# Fitting a helical minibinder to an acidic, loop-rich surface

How does a binder grip a surface whose carboxylates are already comfortable in water? This site, on a YbhB/YbcL family Raf kinase inhibitor-like protein from Halobacteria, consists mostly of loops that mix acidic residues with glycines and a few nonpolar side chains. All structures and binding effects described here are computed predictions, not experimental findings.

Target sequence: MQARRTVLRGLCVAGVTLLAGCLEGDSDDFTVTSTFDDGATIPEEYTDDGENVSPPLSVEGLPDETATLAVIVDDPDAPGGTFVHWLLWNAPADRTSLPADIPDGGQVDELDGARQGTNDLGETGYGGPAPPPDDDPHTYRFTVYAVDRTLSLDAGAERDRLEAALDGSTLGSARLTGEYGR

Starting binder: MTLEELFEKKKDEYLKAKQKYENFRRKYKKSKNEEDQEKLREMREEEVEKFAIARYLLDLLRESQ

Computed backbone of the complex, before any changes:
């Protein structure tokens, strides 16, 4: 009688845990932070209204197997569909932070082997928020991927090529969002 | 010229202006020289203006597709 009640409680807990585990596996493996809180206003210096430099990104709790980091920054609120602001990959995972103001260019000398892709306005590097002044604030997504290898993707690649290279090599991802409006 | 050709032209103008601004900023961002800071601001203003034109054309292209 006790064993049957214990088994029923175990099954309920196990069932709920399995569902929660499946939903949380990729997005909750680690955290990404910057100089602004998740959902907060992006500081002007990281936007087209300021110096237009990349923000610093810090990560905590990376999976042990992580070899490199990749970053995609995009704006799903842009006219005509999601706008890509930044593509970066092969940043060494032994650095738990990416510095602010990463220079434009396909090769990132400061990050030993890191590469940058071509964003939706043709920049090889970071382009900051520049939403239309008549729009409500846009939400910008800073998504960091924990990658189990160094990607062989050539510098200057666009989003679809990076996403294809991430498929099957991503251990997990984490997202920071910021808002910006004019 | 087509809208696509105009966009490519304006995108190239923007990218050149951004490169000039970025190169100058990295060399002179800590300069206390007033003339350097004025030139930095002027290059930034030119880059921002060219961005707005290129971005507007890109948005038109995306909405027409």
């Amino acid at each position: 009688m006790q064993a049957r009640r214990t088994v029923l409680r175990g099954l309920c807990v196990a069932g709920v845990t399995l569902l929660a585990g499946c939903l949380e596996g990729d997005s909750d493996d680690f955290t990404v932070t910057s100089t602004f809180d998740d959902g907060a206003t992006i500081p002007e210096e990281y936007t087209d209204d300021g110096e237009n430099v990349s923000p610093p990104l810090s990560v905590e709790g990376l999976p042990d197997e992580t070899a490199t980091l990749a970053v995609i920054v995009d704006d799903p609120d842009a006219p005509g569909g999601t706008f890509v602001h930044w593509l970066l990959w092969n940043a060494p995972a032994d650095r738990t932070s990416l510095p602010a103001d990463i220079p434009d260019g396909g090769q990132v000398d400061e990050l030993d082997g890191a590469r940058q892709g071509t964003n939706d306005l043709g920049e090889t590097g970071y382009g900051g928020p520049a939403p239309p002044p008549d729009d409500d604030p846009h939400t910008y997504r800073f998504t960091v991927y924990a990658v189990d290898r160094t990607l062989s993707l050539d510098a200057g690649a666009e989003r679809d090529r990076l996403e294809a290279a991430l498929d099957g090599s991503t251990l997990g991802s984490a997202r920071l969002t910021g808002e910006y409006g004019r | 010229m087509t809208l696509e050709e105009l966009f490519e032209k304006k995108k190239d103008e923007y990218l050149k202006a951004k490169q000039k601004y970025e190169n100058f900023r990295r060399k002179y961002k800590k300069s206390k020289n007033e003339e350097d800071q004025e030139k930095l601001r002027e290059m930034r203003e030119e880059e921002v203006e060219k961005f707005a034109i290129a971005r507007y054309l890109l948005d038109l292209l995306r909405e027409s597709q």

The binder has 65 residues and two helices. Each design mutates the running best, which is initially this starting sequence.

## 1. Arg26Asn

Binder Arg26, in helix 1, rests against target Pro103. Replacing it with asparagine is predicted to weaken binding sharply, so the start remains the running best. Asn26 makes no lasting contact and may be too short to reach the target.

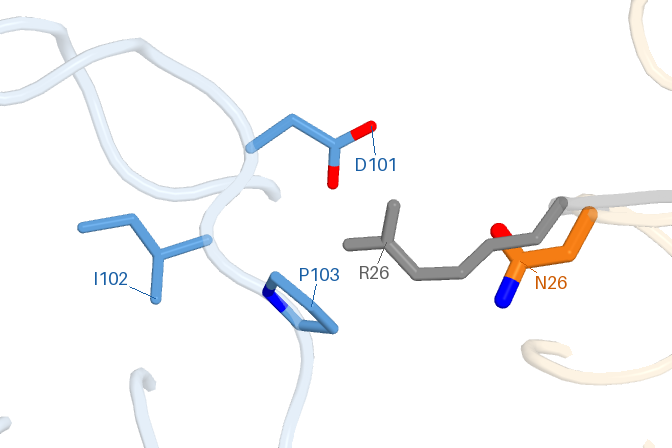
Arg26Asn near target Asp101, Ile102 and Pro103, with the old side chain gray, the new one orange and target residues blue. Dashes in these pictures mark polar contacts in a single prediction; a bond that most other predictions lack is treated as absent in the text.

## 2. Arg26Gln/Glu63Leu

Arg26, against target Pro103, now becomes glutamine, while Glu63 in helix 2, which grazes target Pro79 and Gly80, becomes leucine. Predicted binding is improved, and this becomes the running best.

Gln26 only brushes target Asp101 and Pro103, but Leu63 settles against Pro79 and Gly80. Leucine plausibly suits that uncharged loop better than a carboxylate, although neither mutation is tested alone.

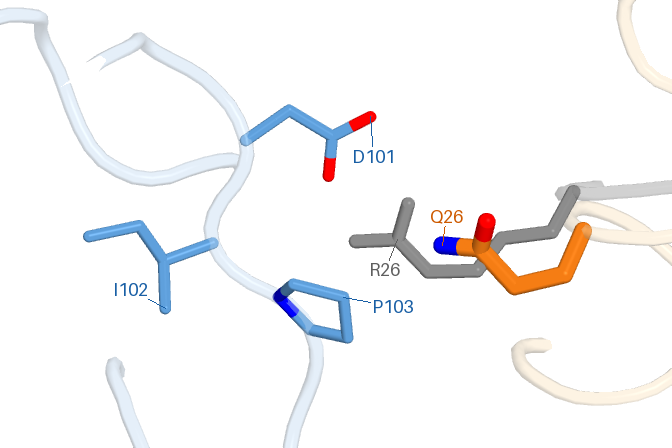
Arg26Gln near target Asp101, Ile102 and Pro103.

## 3. Asp59Asn/Arg62Gln

In helix 2, Asp59 touches target Pro79. Binder Arg62 contacts target Gly80, hydrogen-bonds to the Thr82 backbone and forms a salt bridge with Asp120. The double mutant is a far poorer predicted binder and is dropped. It has no reliable placement on the target; losing the charge that pairs with Asp120 is one possible cause.

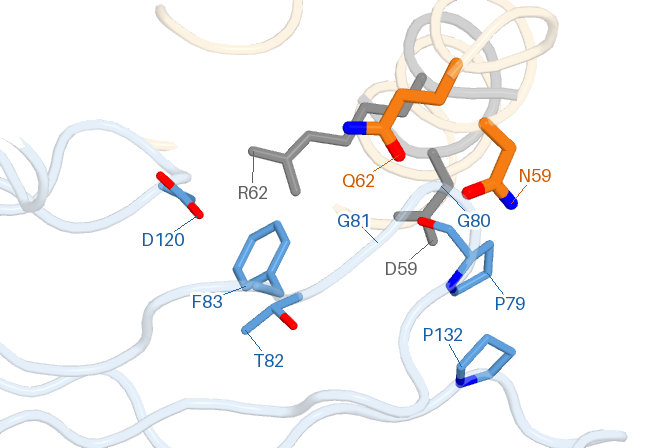
Asp59Asn/Arg62Gln with target Pro79, Gly80, Thr82 and Asp120.

## 4. Lys18Arg

Lys18, in helix 1, forms salt bridges with target Asp104 and Glu123. Arginine here is expected to reduce affinity greatly, and lysine stays. The modelled complex is too uncertain to explain why. Since the charge is preserved, the broader side chain may fit poorly among its present neighbours.

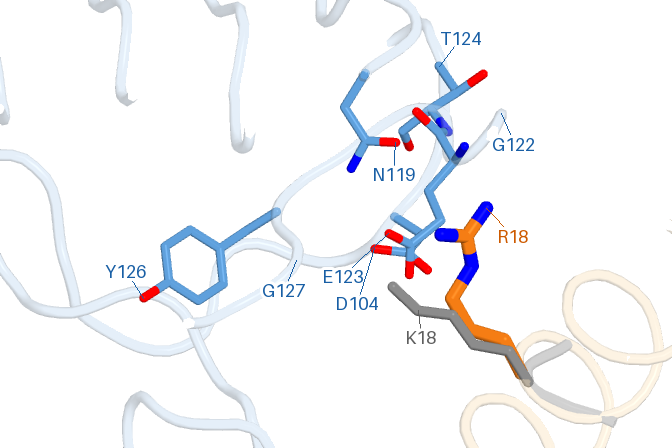
Lys18Arg overlaid on the earlier pose, near target Asp104, Glu123 and Tyr126.

## 5. Leu15Trp/Val48Ile/Leu63Ala

Leu15 in helix 1 lies against target Gly122 and Glu123. In helix 2, Val48 skims target Asp48, and Leu63 covers target Pro79 and Gly80. The predicted effect is strongly negative, and nothing is kept. Without a dependable structure, crowding by tryptophan and lost packing at alanine are only guesses.

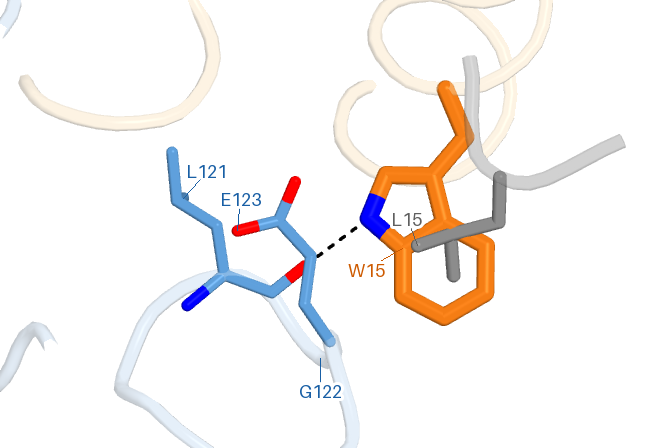
Leu15Trp beside target Leu121, Gly122 and Glu123.

## 6. Arg25Met

Arg25, in helix 1, pairs with target Asp101. With methionine, predicted binding is greatly reduced, so the running best stands. Met25 finds no stable partner, and binder Lys29 also loses its bridge to Asp101. New contacts elsewhere, including binder Arg55 with target Asp75, apparently cannot replace these charge pairs.

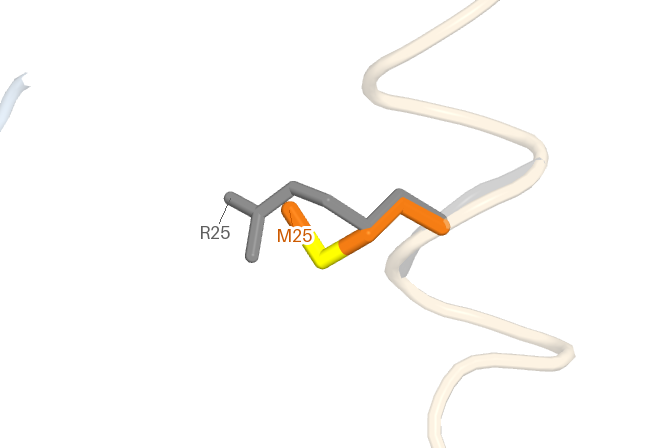
Arg25Met, with the old binder overlaid on the new pose.

## 7. Gln26Ala/Arg55His

Gln26 lightly touches target Asp101 and Pro103, while Arg55 in helix 2 leans on target Phe83. Together the mutations are predicted to weaken binding severely and are discarded. No trustworthy pose emerges. Histidine has less reach and usually no charge, but its effect cannot be separated from alanine's.

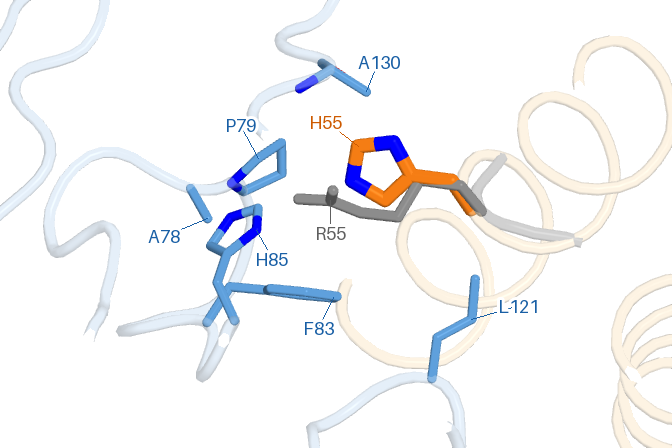
Arg55His overlaid on the earlier pose, near target Phe83, Leu121 and Ala130.

## 8. Arg25Tyr/Leu63Met

Arg25 bridges to target Asp101, and Leu63 sits against target Pro79 and Gly80. Predicted binding is much reduced, and neither mutation is kept. Tyr25 has no persistent contact, Met63 retains only Pro79, and binder Lys18 loses its bridge to target Asp104. As with Met25, removing the positive charge at position 25 is a likely contributor.

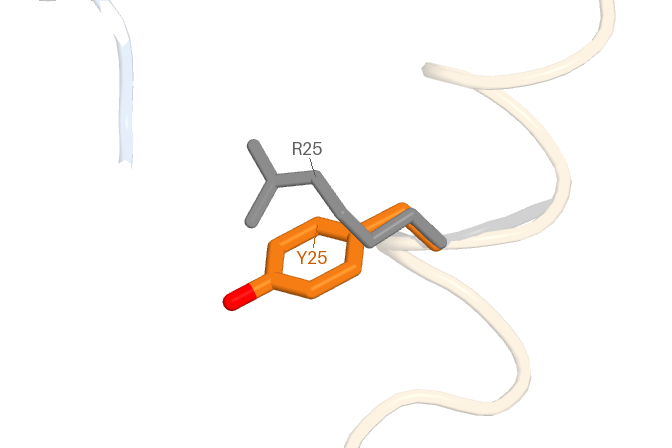
Arg25Tyr, with the old binder overlaid on the new pose.

## 9. Phe51Arg

Phe51, in helix 2, nestles against target Asp48, Leu121 and Ala130. Arginine is expected to enhance affinity, and it joins the running best.

Arg51 still lies against target Asp48 and Leu121, and adds salt bridges to Asp48 and Glu123 and a hydrogen bond to the Gly128 backbone. It probably suits this mixed patch because its hydrocarbon stem preserves packing while its charged tip satisfies polar groups that a phenyl ring cannot.

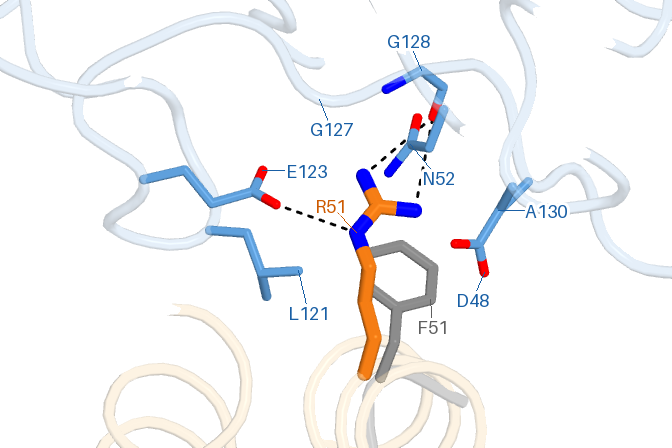
Phe51Arg among target Asp48, Leu121, Glu123 and Gly128.

## 10. Leu15Thr/Lys18Tyr/Lys29Tyr

Leu15 touches target Gly122 and Glu123, Lys18 pairs with target Asp104 and Glu123, and Lys29, in the binder's loop, pairs with target Asp101. The result is a much poorer predicted binder and is set aside. Its placement is uncertain, but removing both lysines plausibly leaves the acids short of partners.

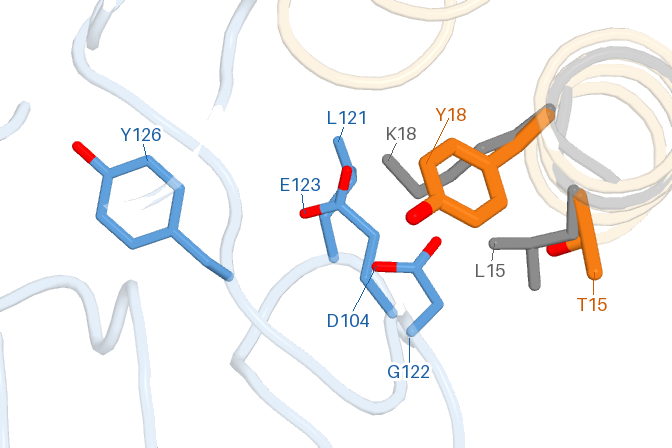
Leu15Thr/Lys18Tyr overlaid on the earlier pose, near target Asp104, Gly122 and Glu123.

## 11. Asp59Tyr

Binder Asp59 rests on target Pro79. With tyrosine, predicted binding is essentially unchanged, and the running best keeps aspartate. Tyr59 reaches target Pro132 as well as Pro79, but binder Arg44 loses its bonds to target Asp48, and binder Arg51 its bridge to target Glu123. The gains and losses may cancel.

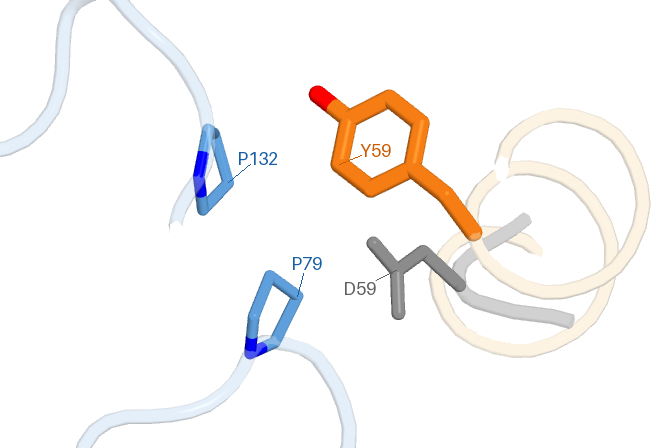
Asp59Tyr beside target Pro79 and Pro132.

## 12. Arg25Lys/Arg51His/Arg62Leu

Arg25 pairs with target Asp101, Arg51 with target Asp48 and Glu123, and Arg62 with target Asp120. Replacing all three is expected to reduce affinity drastically, so the arginines stay. The binder cannot be placed with confidence. Lysine preserves charge, making histidine and leucine the more obvious suspects, though none is isolated.

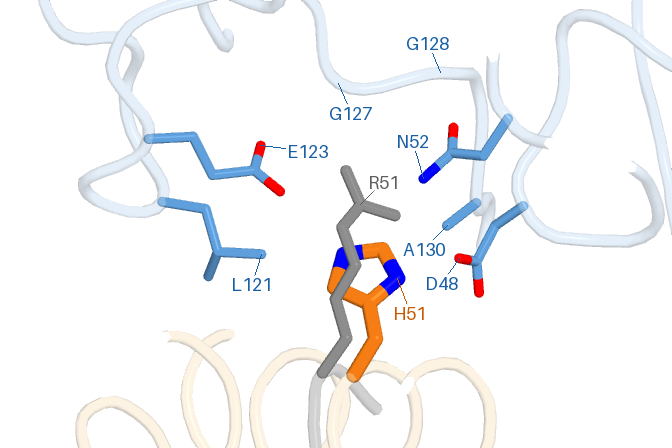
Arg51His near target Asp48, Leu121 and Glu123.

## 13. Arg51Leu/Arg55His

Arg51 links target Asp48, Glu123 and the Gly128 backbone, while Arg55 lies against target Phe83 and Leu121. The predicted effect is large and negative, and the pair is dropped.

His55 keeps its predecessor's packing and adds target Ala130, whereas Leu51 merely touches target Asp48. This points to the lost polar bonds at position 51, although histidine may contribute.

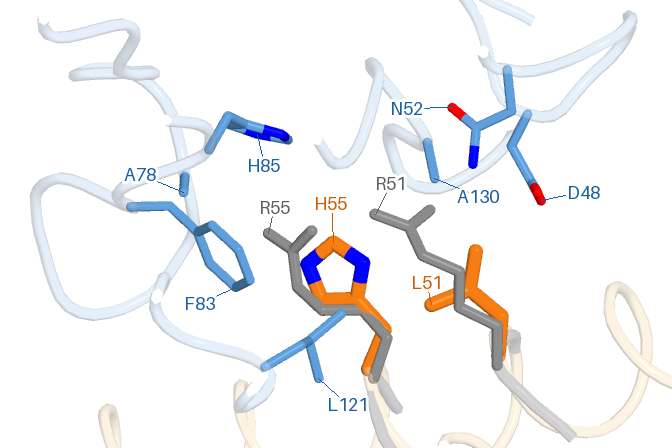
Arg51Leu/Arg55His with target Asp48, Phe83, Leu121 and Ala130.

## 14. Tyr14Leu/Arg51Asp/Arg62Lys

Tyr14, in helix 1, contacts target Leu121 and hydrogen-bonds to Glu123. Arg51 bridges target Asp48 and Glu123, and Arg62 holds target Asp120 and the Thr82 backbone. Predicted binding is steeply reduced, leaving the running best as it is. There is no reliable pose, but an aspartate facing those acids would probably be repelled.

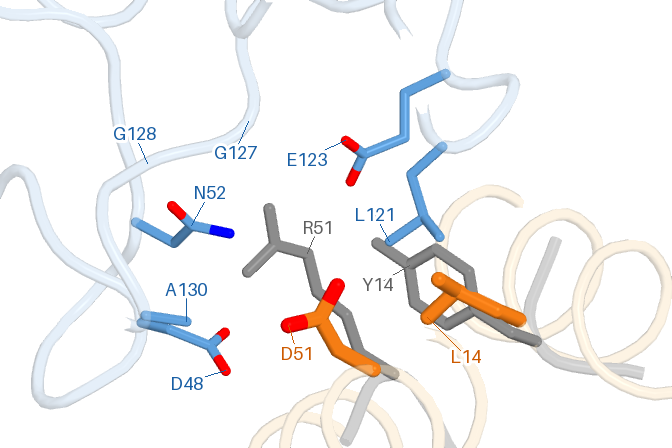
Tyr14Leu/Arg51Asp overlaid on the earlier pose, near target Asp48, Leu121 and Glu123.

## 15. Arg44Thr

Arg44, in helix 2, forms a salt bridge with target Asp48 and hydrogen-bonds to the backbone of Asp48 and Gly50. Threonine is predicted to weaken binding greatly and is not kept. The binder adopts a different pose, with Thr44 against target Arg182, suggesting that Arg44 helps fix its orientation.

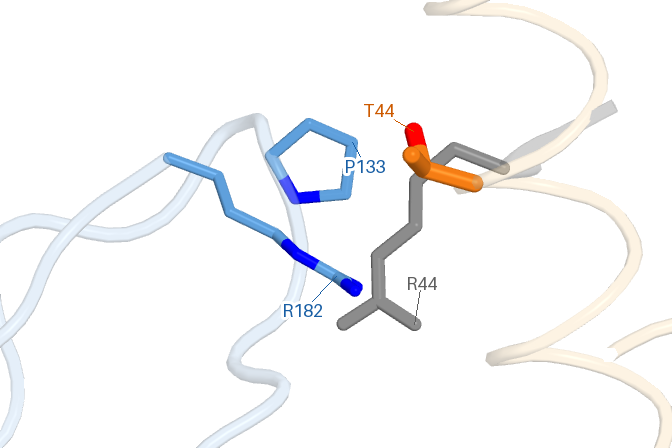
Arg44Thr near target Pro133 and Arg182, with the old binder overlaid on the new pose.

## 16. Tyr14His/Lys18Arg/Glu22Gln

Along helix 1, Tyr14 contacts target Leu121 and Glu123, Lys18 bridges target Asp104 and Glu123, and Glu22 sits near the like charge of target Asp104. This combination is a better predicted binder and becomes the running best.

His14 keeps the packing with target Leu121 and the hydrogen bond to Glu123. Arg18 retains the salt bridges and adds a hydrogen bond to the target's Tyr126 backbone. Gln22 rests against target Asp104, presumably easing repulsion, and binder Arg25 gains a bridge to target Glu51.

Lys18Arg alone sharply reduces predicted binding in design 4, so its effect appears to depend on context. His14, Gln22 or the since-acquired Arg51 could make the difference.

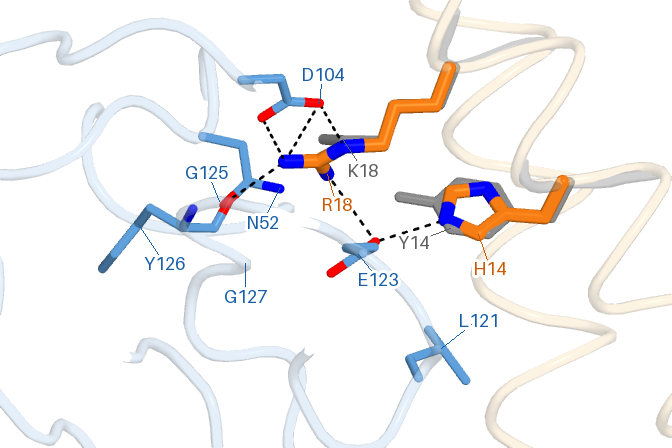
Tyr14His/Lys18Arg with target Asp104, Leu121, Glu123 and Tyr126.

## What this target wants from a binder

The overall best is design 16, carrying Tyr14His/Lys18Arg/Glu22Gln/Arg26Gln/Phe51Arg/Glu63Leu. It is a far better predicted binder than the start.

Its sequence: MTLEELFEKKKDEHLKARQKYQNFRQKYKKSKNEEDQEKLREMREEEVEKRAIARYLLDLLRLSQ

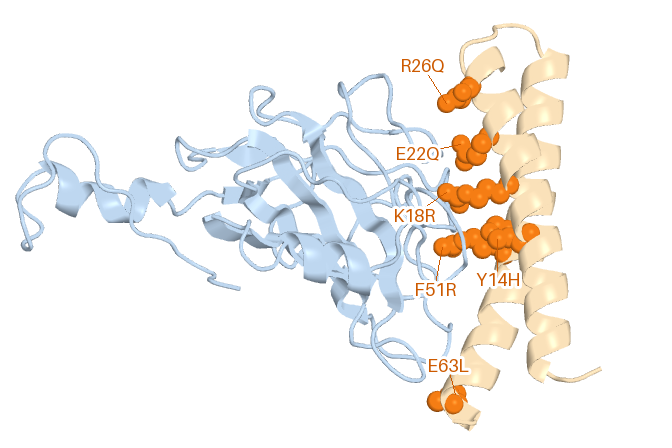
The final complex, with the target pale blue, the binder pale orange and side chains that differ from the start as orange spheres.

The predictions favor long, positive side chains facing the target's acids. The clearest cases are binder Arg25 at target Asp101, Arg44 at target Asp48, and Arg51 between target Asp48 and Glu123. Binder Lys29 and Arg62 fit the pattern, but are changed only alongside other residues. Position 18 appears to want a positive charge, with the choice of lysine or arginine depending on its surroundings. Several of these arginines also hydrogen-bond to exposed loop backbone.

Around these anchors, the predictions favor packing against the target's less polar patches: binder His14 at target Leu121, Leu15 at target Gly122, Arg55 and Leu58 at target Phe83, and Leu63 at target Pro79. Neutral residues replace glutamate at binder positions 22 and 63 in the favored combinations, while position 59 accepts aspartate or tyrosine.

They argue against trading salt bridges for neutral side chains, placing an acid at position 51, and assuming that a swap is harmless because it preserves charge.